The target is a lipocalin from Rhipicephalinae, a group of hard ticks, and the binder is a 64-residue minibinder.

Target sequence: MGSMGKYVFVFAILLVSPESLHFHGLKFSKDIFQALKIRKFVKTHNAIWTYSTTASFYVRCKVDVLMSINKTSILFRRKHYRDEQMHWAAQNIEGLFPRNQKDIMLTRPPGARFTGKETIVFAGVNYECAVIKVTPVVEGHRQYYDLRVLNASVTHRIDPRCLQKFEQLREHRRVIYGPTCQHILNIR

Starting binder sequence: MSEFEKEFLRRLEEVRRASPDDLEDAIEDAAYVLKIAKKYNGDKEEVRRMTRLYHKVVREALSQ

Predicted structure:
Amino acid sequence: MGSMGKYVFVFAILLVSPESLHFHGLKFSKDIFQALKIRKFVKTHNAIWTYSTTASFYVRCKVDVLMSINKTSILFRRKHYRDEQMHWAAQNIEGLFPRNQKDIMLTRPPGARFTGKETIVFAGVNYECAVIKVTPVVEGHRQYYDLRVLNASVTHRIDPRCLQKFEQLREHRRVIYGPTCQHILNIR
Amino acid sequence: MSEFEKEFLRRLEEVRRASPDDLEDAIEDAAYVLKIAKKYNGDKEEVRRMTRLYHKVVREALSQ
């Protein structure tokens, strides 16, 4: 066994013999077939809206717009309204894609220390939506979840599986997207 | 056609179309579906067919 060394892509999922034979009787969600990769979700020219969030701080109309991407990193611009007086903010964010954990990207302002980690925990059909766990680096700050949706989907129909998965979190959720949010895409 | 094979063929098409930057991820995605099929699909002939097709498509993609 030492000569074979490792089984990098093998997961030991315990199968009862009748369960492997009963595969026809078990219904599998298409989710079982996706090895989640956050890079696949964010590699898009669609603006990516945060449709709903469990964050406790004020935010509305949060949207990410791709600036550049390669195999190891992404640069994107995030816009949002930061308070009830409708003051908007925008920042450029750099994300790094570790080779050994493809479900995460490490985030920072360009040239700065890492400020957080974003983890894809669910994706809809063709990565048209995703549930993202956001983990701030700052001690004492709580992680939260975003339901993120591509612009093409948010203006028509959101994959119900993403909505259902987000609702299963059983946390206080707020919808922060509405049709008037589209205006922020025209603001530099 | 089983759900295993349907999802697998979709991943193989992604391998065939992948740019150089995306190729490794596309191959990994296809390998993952094959791994799930090996664990849960009791149709051993289908799994053997999928395995042969995987190696053929990956070999062709890497030879470019």
């Amino acid at each position: 066994m030492g000569s074979m060394g490792k089984y990098v892509f093998v997961f030991a999922i315990l199968l009862v013999s009748p369960e492997s034979l009963h595969f026809h009787g078990l219904k599998f969600s298409k989710d079982i077939f996706q090895a989640l990769k956050i890079r696949k979700f964010v590699k898009t020219h669609n603006a990516i809206w945060t449709y709903s969030t469990t964050a406790s701080f004020y935010v509305r109309c949060k949207v990410d717009v791709l600036m550049s991407i390669n195999k190891t990193s992404i640069l994107f611009r995030r816009k949002h309204y930061r308070d009830e007086q409708m003051h908007w903010a925008a920042q450029n964010i750099e994300g790094l894609f570790p080779r050994n954990q493809k479900d995460i990207m490490l985030t920072r302002p360009p040239g700065a220390r890492f400020t957080g980690k974003e983890t894809i925990v669910f994706a809809g059909v063709n990565y048209e939506c995703a549930v993202i766990k956001v983990t701030p680096v700052v001690e004492g700050h709580r992680q939260y979840y975003d339901l993120r949706v591509l612009n093409a989907s948010v203006t028509h129909r959101i994959d119900p599986r993403c909505l259902q998965k987000f609702e299963q979190l059983r946390e206080h959720r707020r919808v922060i997207y509405g049709p008037t949010c589209q205006h922020i895409l025209n603001i530099r | 056609m089983s759900e295993f094979e349907k999802e697998f063929l979709r991943r193989l098409e992604e391998v065939r179309r992948a740019s150089p930057d995306d190729l490794e991820d596309a191959i990994e995605d296809a390998a993952y579906v094959l791994k799930i099929a090996k664990k849960y699909n009791g149709d051993k002939e289908e799994v053997r067919r999928m395995t042969r097709l995987y190696h053929k498509v990956v070999r062709e993609a890497l030879s470019q």

Structures and binding changes alike were computed, not measured: each change in binding reflects how a structure prediction model scored that variant's interface.

For the Y32Q/G42H variant, the predicted strength of binding shrank, and the starting sequence remained the working design. Y32, on the binder's helix 2, had lain against F33, Q34 and A35 of the target, while G42, in the loop after that helix, had no steady contact. The model did not settle on a reliable placement for the variant, so its new contacts cannot be described. A likely reason for the loss is that glutamine has no aromatic ring to cover F33.

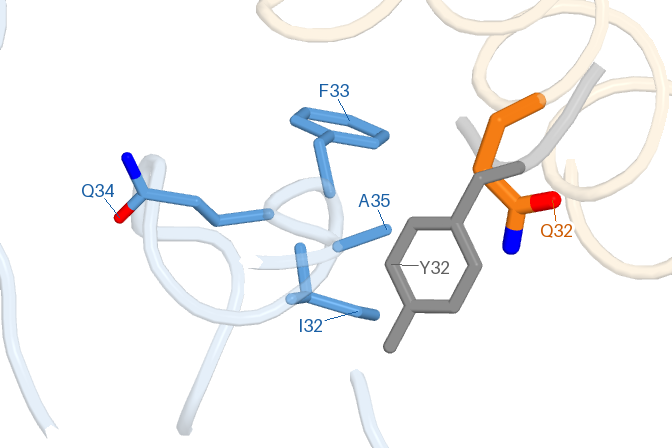
Close-up of Y32Q, with the old side chain in gray, the new one in orange and target residues I32, F33, Q34 and A35 in blue. Dashes in these pictures mark polar contacts in a single prediction; a bond that most other predictions lack is treated as absent in the text.

With R11L/E24W/Y40V introduced together, the model predicted much looser binding, and the working design was unchanged. In that design R11, on helix 1, hydrogen-bonded through its side chain to the backbone of target F33. E24, on helix 2, formed salt bridges with target K71 and R99, and Y40, near the end of the same helix, packed against target F23 and F28. The variant had no dependable predicted pose. Leucine and tryptophan cannot replace the charges of R11 and E24, which probably contributed, although the three changes cannot be separated.

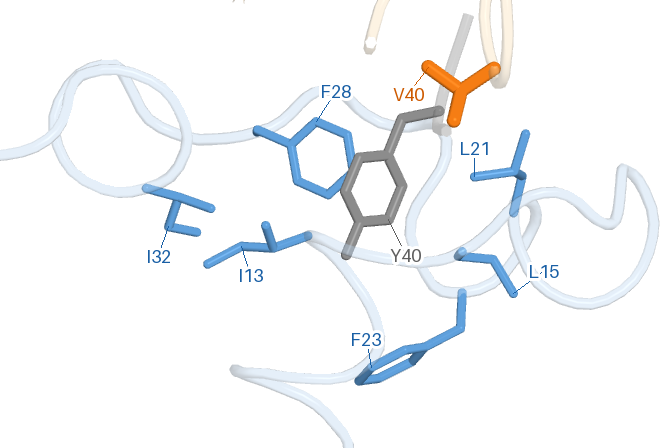
Close-up of Y40V, with target residues I13, L15, L21, F23, F28 and I32.

The D29Q/K39F/Y40F variant of the binder lost a large amount of predicted affinity and was not carried forward. D29, on helix 2, had paired with target K37 and K40. K39 had no steady partner, and Y40 packed on target F23 and F28. No trustworthy arrangement was predicted for the new side chains. Glutamine is neutral, so the loss of D29's attraction to two lysines is a plausible part of the result. Phenylalanine keeps the ring of Y40 and drops only its hydroxyl, so the contacts give no clear reason for that change to hurt.

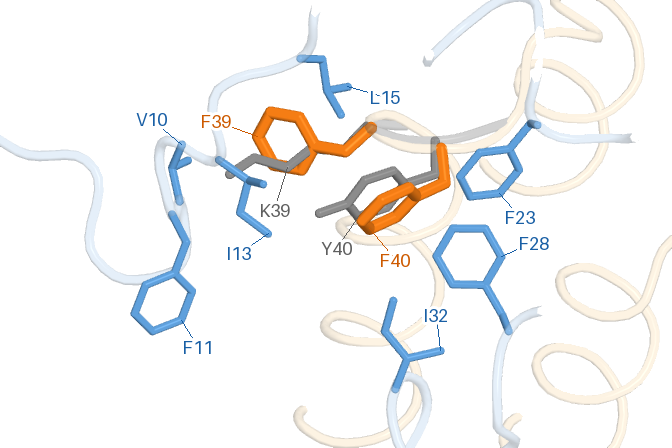
Close-up of Y40F and K39F, the variant laid onto the earlier design's pose, with target residues V10, F11, I13, L15, F23, F28 and I32.

With R11H/D22E/E24R included, the binder was predicted to underperform the working design by a wide margin, so that design stayed in place. R11 had held the backbone of target F33, D22 at the start of helix 2 had formed salt bridges with target R39 and K43, and E24 had done so with K71 and R99. The variant's contacts could not be modelled with confidence. The plainest inference concerns E24R, which places a positive charge where the target is already positive. D22E keeps its charge, and its own effect is unknown.

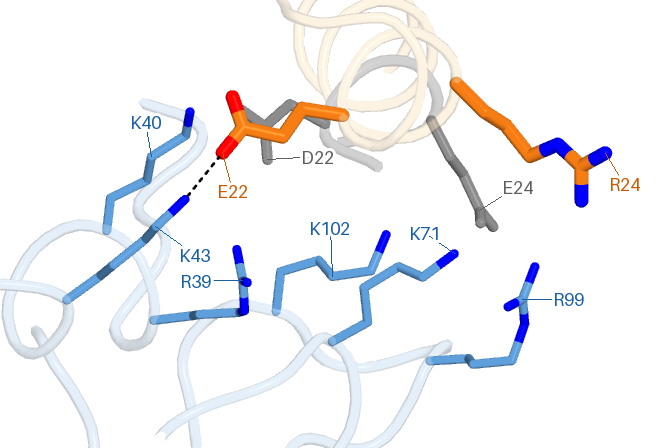
Close-up of D22E and E24R, with target residues R39, K40, K43, K71, R99 and K102.

For the S19D/K35R/N41I variant, predicted binding weakened, and the working design was kept. All three positions were peripheral: S19, in the loop between helices 1 and 2, made only slight contact with target K43, N41 did the same with target F23, and K35 on helix 2 had no steady contact. The variant's pose was uncertain. An aspartate near K43 might have been expected to help, so the old contacts do not explain this result.

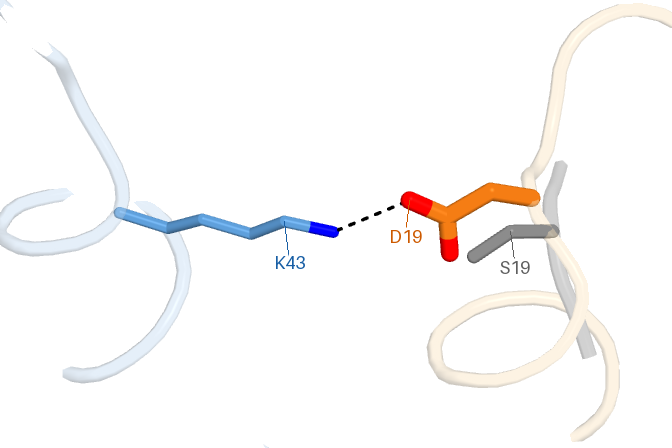
Close-up of S19D, with target residue K43.

When K35R/I36L was introduced, the prediction was again looser binding, and the working design did not change. I36, on helix 2, packed against target I32 and F33, whereas K35 beside it had no lasting contact. No firm pose was obtained for the variant. Both replacements are conservative, one keeping a positive charge and the other a greasy side chain of the same size. The change in shape at position 36 may have disturbed the packing, but this is uncertain.

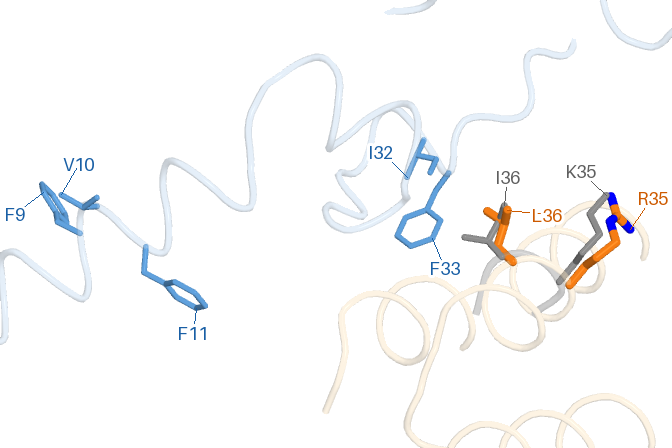
Close-up of I36L and K35R, with target residues F9, V10, F11, I32 and F33.

The Y32R/I36L/K39A variant lost predicted affinity and was set aside. Y32 had covered target F33, Q34 and A35, I36 had packed on target I32 and F33, and K39 had no steady contact to lose. The model gave no reliable view of the replacements. As with glutamine earlier, arginine at position 32 removes the aromatic ring from the surface around F33, which is a reasonable partial explanation.

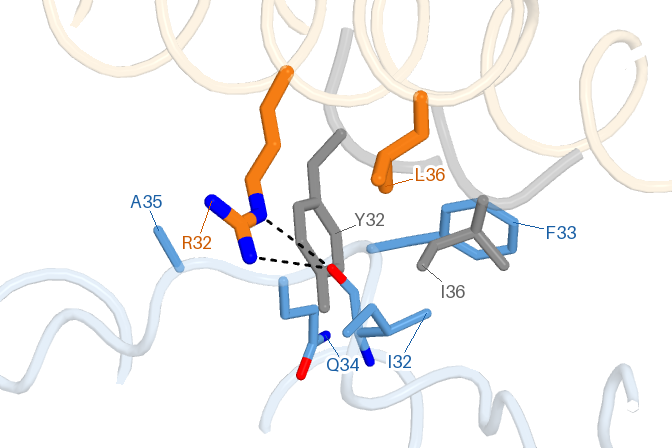
Close-up of Y32R and I36L, with target residues I32, F33, Q34 and A35.

With K35I/Y40H included, the binder was expected to underperform the working design, which therefore stood. K35 had no steady contact, and Y40 had packed on target F23 and F28. The new side chains could not be placed confidently. Histidine is smaller and more polar than tyrosine, so weaker packing against two phenylalanines is a likely contributor, though K35I was present too.

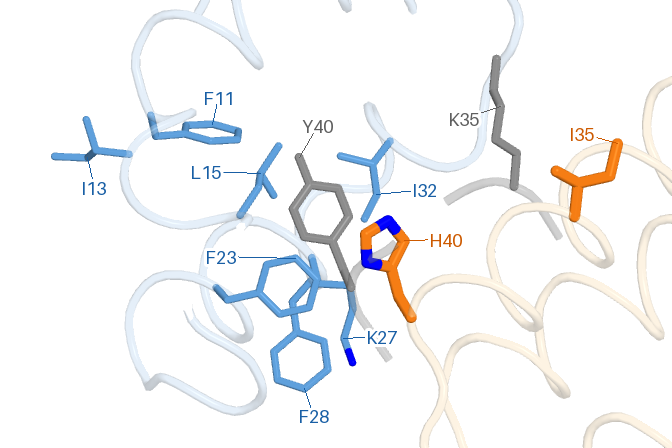
Close-up of Y40H and K35I, with target residues F11, I13, L15, F23, K27, F28 and I32.

For the R11M/E24R variant, the predicted strength of binding shrank greatly, and the working design was retained. R11 had hydrogen-bonded to the backbone of target F33, and E24 had bridged target K71 and R99. No dependable pose came with the replacements. Methionine cannot form the charged side chain's hydrogen bond, and arginine at position 24 would be expected to repel the target's basic residues. The two effects cannot be divided here.

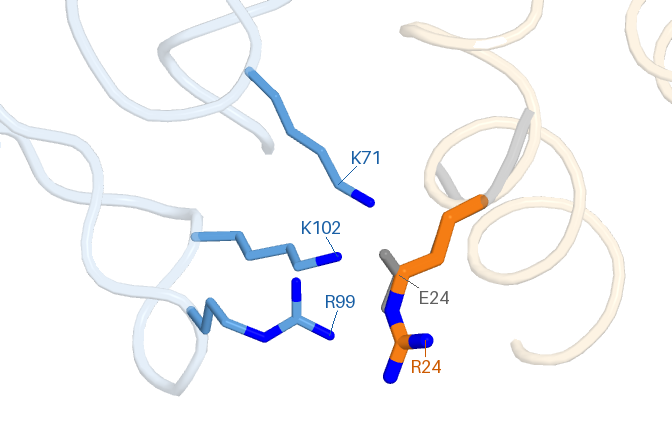
Close-up of E24R, the variant laid onto the earlier design's pose, with target residues K71, R99 and K102.

Introducing F4Y/Y40H gave looser predicted binding, and the working design remained as before. F4, near the start of helix 1, packed on target F23 and F33, and Y40 packed on F23 and F28. The variant's placement was not predicted reliably. Both changes add polarity to greasy contacts, which may explain the loss, and neither can be blamed alone.

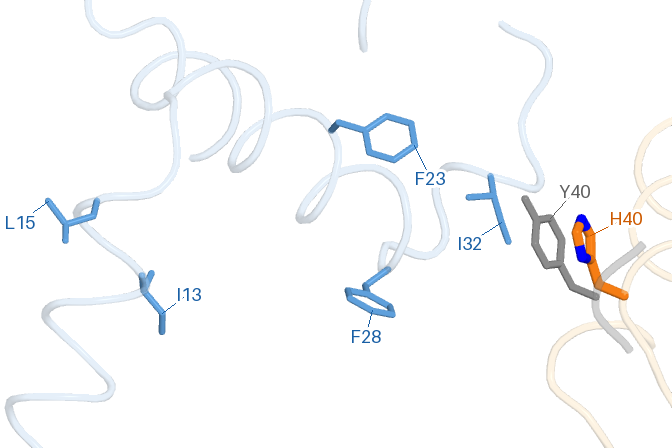
Close-up of Y40H, with target residues I13, L15, F23, F28 and I32.

The E3Q/E14D/Y32A variant lost predicted affinity, so it was not adopted. On helix 1, E3 lay against target F33 and E14 formed a salt bridge with target K40. On helix 2, Y32 covered target F33, Q34 and A35. How the variant would sit was unclear. Alanine leaves little side chain with which to cover that surface, and this is the simplest inference. E14D keeps its charge on a shorter side chain.

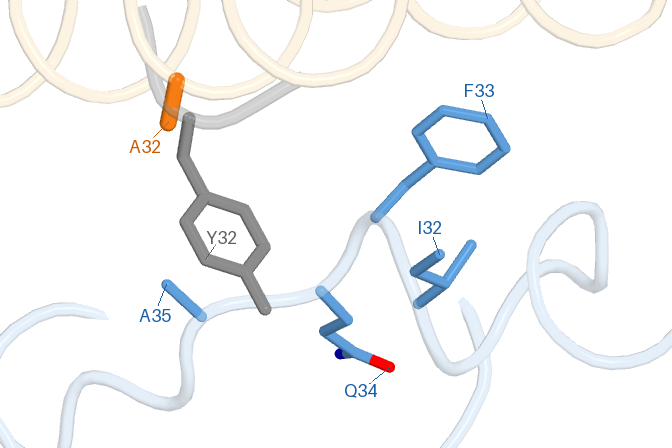
Close-up of Y32A, with target residues I32, F33, Q34 and A35.

With I36N/K39V/N41H included, the binder was predicted to outbind the working design, and the variant took its place. I36 had packed on target I32 and F33. N36 still packed on I32, and its side chain hydrogen-bonded to that residue's backbone. Neither V39 nor H41 had a steady contact. The binder also shifted: F4 now reached target I32, E24 added a salt bridge with K102, and Y32 hydrogen-bonded to the backbone of D31, while D25 lost its bridge to K37. Asparagine's polar group suits an exposed backbone, which may account for part of the gain, but the three changes were not tested separately.

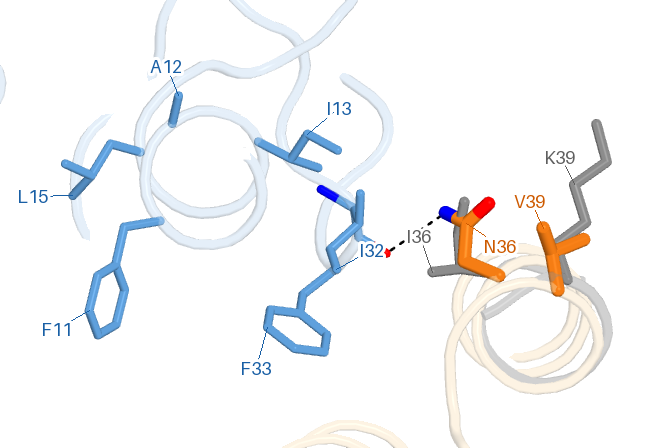
Close-up of I36N and K39V, with target residues F11, A12, I13, L15, I32 and F33.

For the F4I/R11D/D25R variant, judged against this new working design, predicted binding weakened severely, and the variant was dropped. F4 had packed on target I32 and F33, R11 had held the backbone of F33, and D25 on helix 2 had packed on K37 and bridged R39 and K102. No confident pose replaced these contacts. D25R puts a positive charge among basic target residues, so repulsion is a likely factor, with the other two changes possibly adding to it.

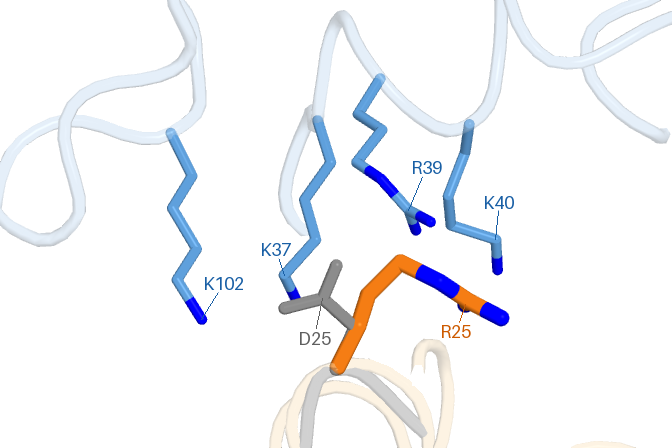
Close-up of D25R, the variant laid onto the earlier design's pose, with target residues K37, R39, K40 and K102.

When F4N/E24Q/D25E was introduced, much looser binding was predicted, and the working design was left alone. F4 had packed on target I32 and F33, E24 had bridged K71, R99 and K102, and D25 had bridged R39 and K102 while packing on K37. The new contacts could not be modelled reliably. Asparagine is a poor greasy partner and glutamine carries no charge, so either could have contributed. D25E keeps the charge but lengthens the side chain, and its share is unknown.

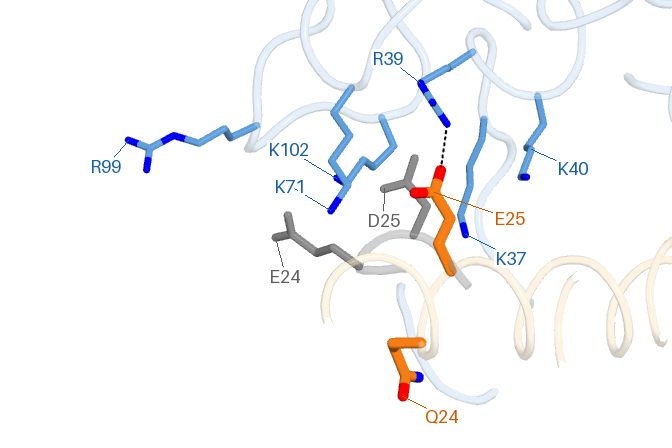
Close-up of D25E and E24Q, with target residues K37, R39, K40, K71, R99 and K102.

The E3F/D25L/N36I variant lost a great deal of predicted affinity and was not carried forward. E3 had touched target F33, D25 had paired with R39 and K102, and N36 had bonded to the backbone of I32. The model offered no settled pose. Leucine cannot make D25's salt bridges, and isoleucine, the original residue at position 36, cannot make N36's hydrogen bond. Either loss may matter.

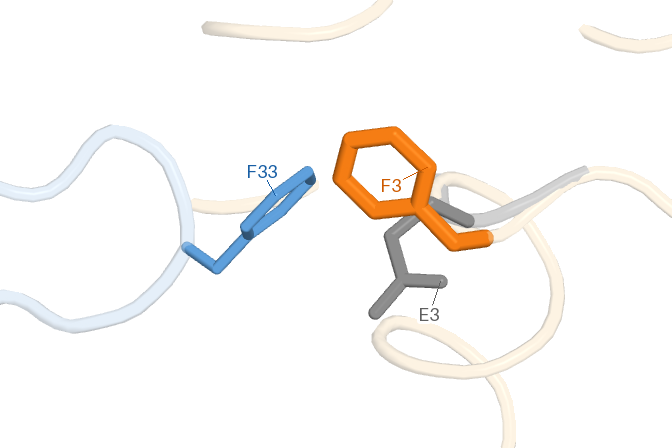
Close-up of E3F, the variant laid onto the earlier design's pose, with target residue F33.

With E24D/E28Y included, the binder was predicted to outbind the working design, and it became the new one. E24 had bridged target K71, R99 and K102; D24 kept the bridges to R99 and K102 and packed on R99. E28, also on helix 2, had bridged K37 and K102. Y28 instead packed on A35, K37, Q101 and K102, and its side chain hydrogen-bonded to the backbone of K102. The pose shifted again, with R11 gaining a hydrogen bond to Q34 and the backbone of D21 one to K71, while E14 and D22 lost their salt bridges. The broad contact of the tyrosine may outweigh the charge it replaced, though E24D came with it.

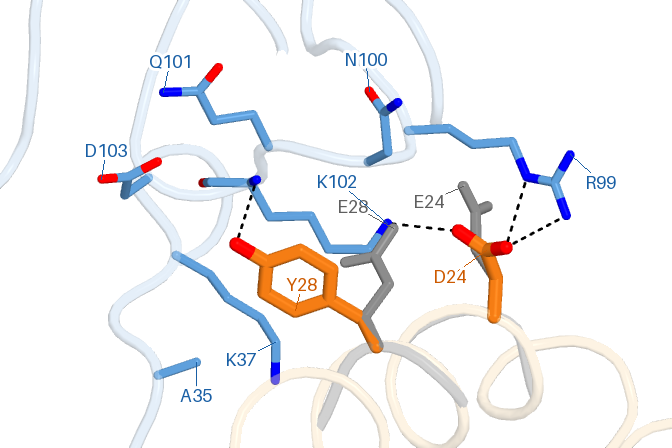
Close-up of E28Y and E24D, the old binder laid onto the new pose, with target residues A35, K37, R99, N100, Q101, K102 and D103.

For the E3I/E7Q/Y28T variant, the predicted strength of binding fell sharply, and the working design was kept. E3 by now only grazed target F33, E7 on helix 1 packed on F33, and Y28 made the broad contact just described. The variant's pose was not reliable. Threonine is much smaller than tyrosine and has no ring, so lost packing around K37 and K102 is a plausible cause, with E7Q a possible contributor.

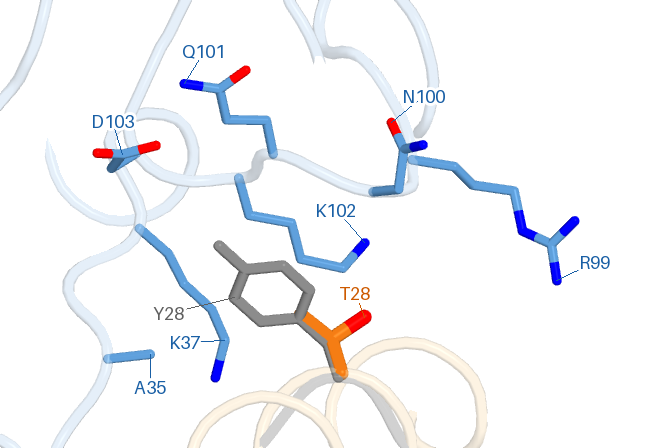
Close-up of Y28T, the variant laid onto the earlier design's pose, with target residues A35, K37, R99, N100, Q101, K102 and D103.

The best design overall was therefore the one carrying I36N/K39V/N41H and E24D/E28Y, predicted to bind far better than the starting binder and with a confidently modelled interface.

Final binder sequence: MSEFEKEFLRRLEEVRRASPDDLDDAIYDAAYVLKNAKVYHGDKEEVRRMTRLYHKVVREALSQ

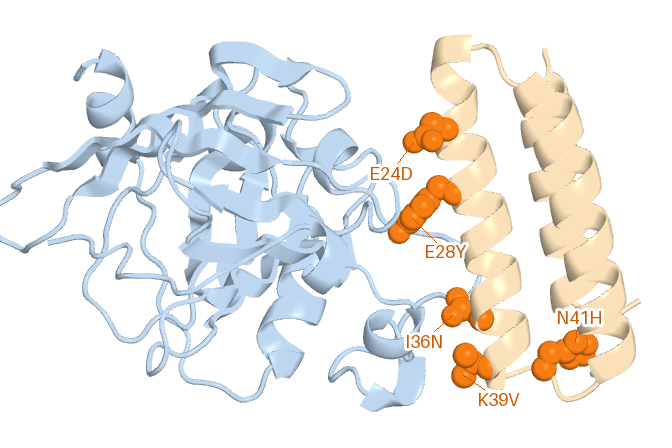
The whole final complex, with the target in pale blue, the binder in pale orange and the side chains that differ from the start as orange spheres.

Taken together, the predictions favor a binder that meets two neighbouring surfaces of this target. Around I32 and F33, they favor aromatic side chains at binder positions 4 and 32, an arginine at position 11 and an asparagine at position 36 that can reach the backbone of I32. Every replacement tried at positions 4, 11 and 32 came with a predicted loss, but always alongside other changes. Tyrosine at position 40 also looks worth keeping, with the same doubt.

Around K37, R99 and K102, the predictions favor acidic side chains at positions 24 and 25, with aspartate at both in the best design, and a tyrosine at position 28 that spreads over the lysines. D29 adds a further acidic contact with K37. What to avoid is positive charge at positions 24 and 25, neutral replacements there, and small or nonaromatic side chains at positions 28 and 32. Because no change was tested alone, these are preferences to check one at a time, not settled rules.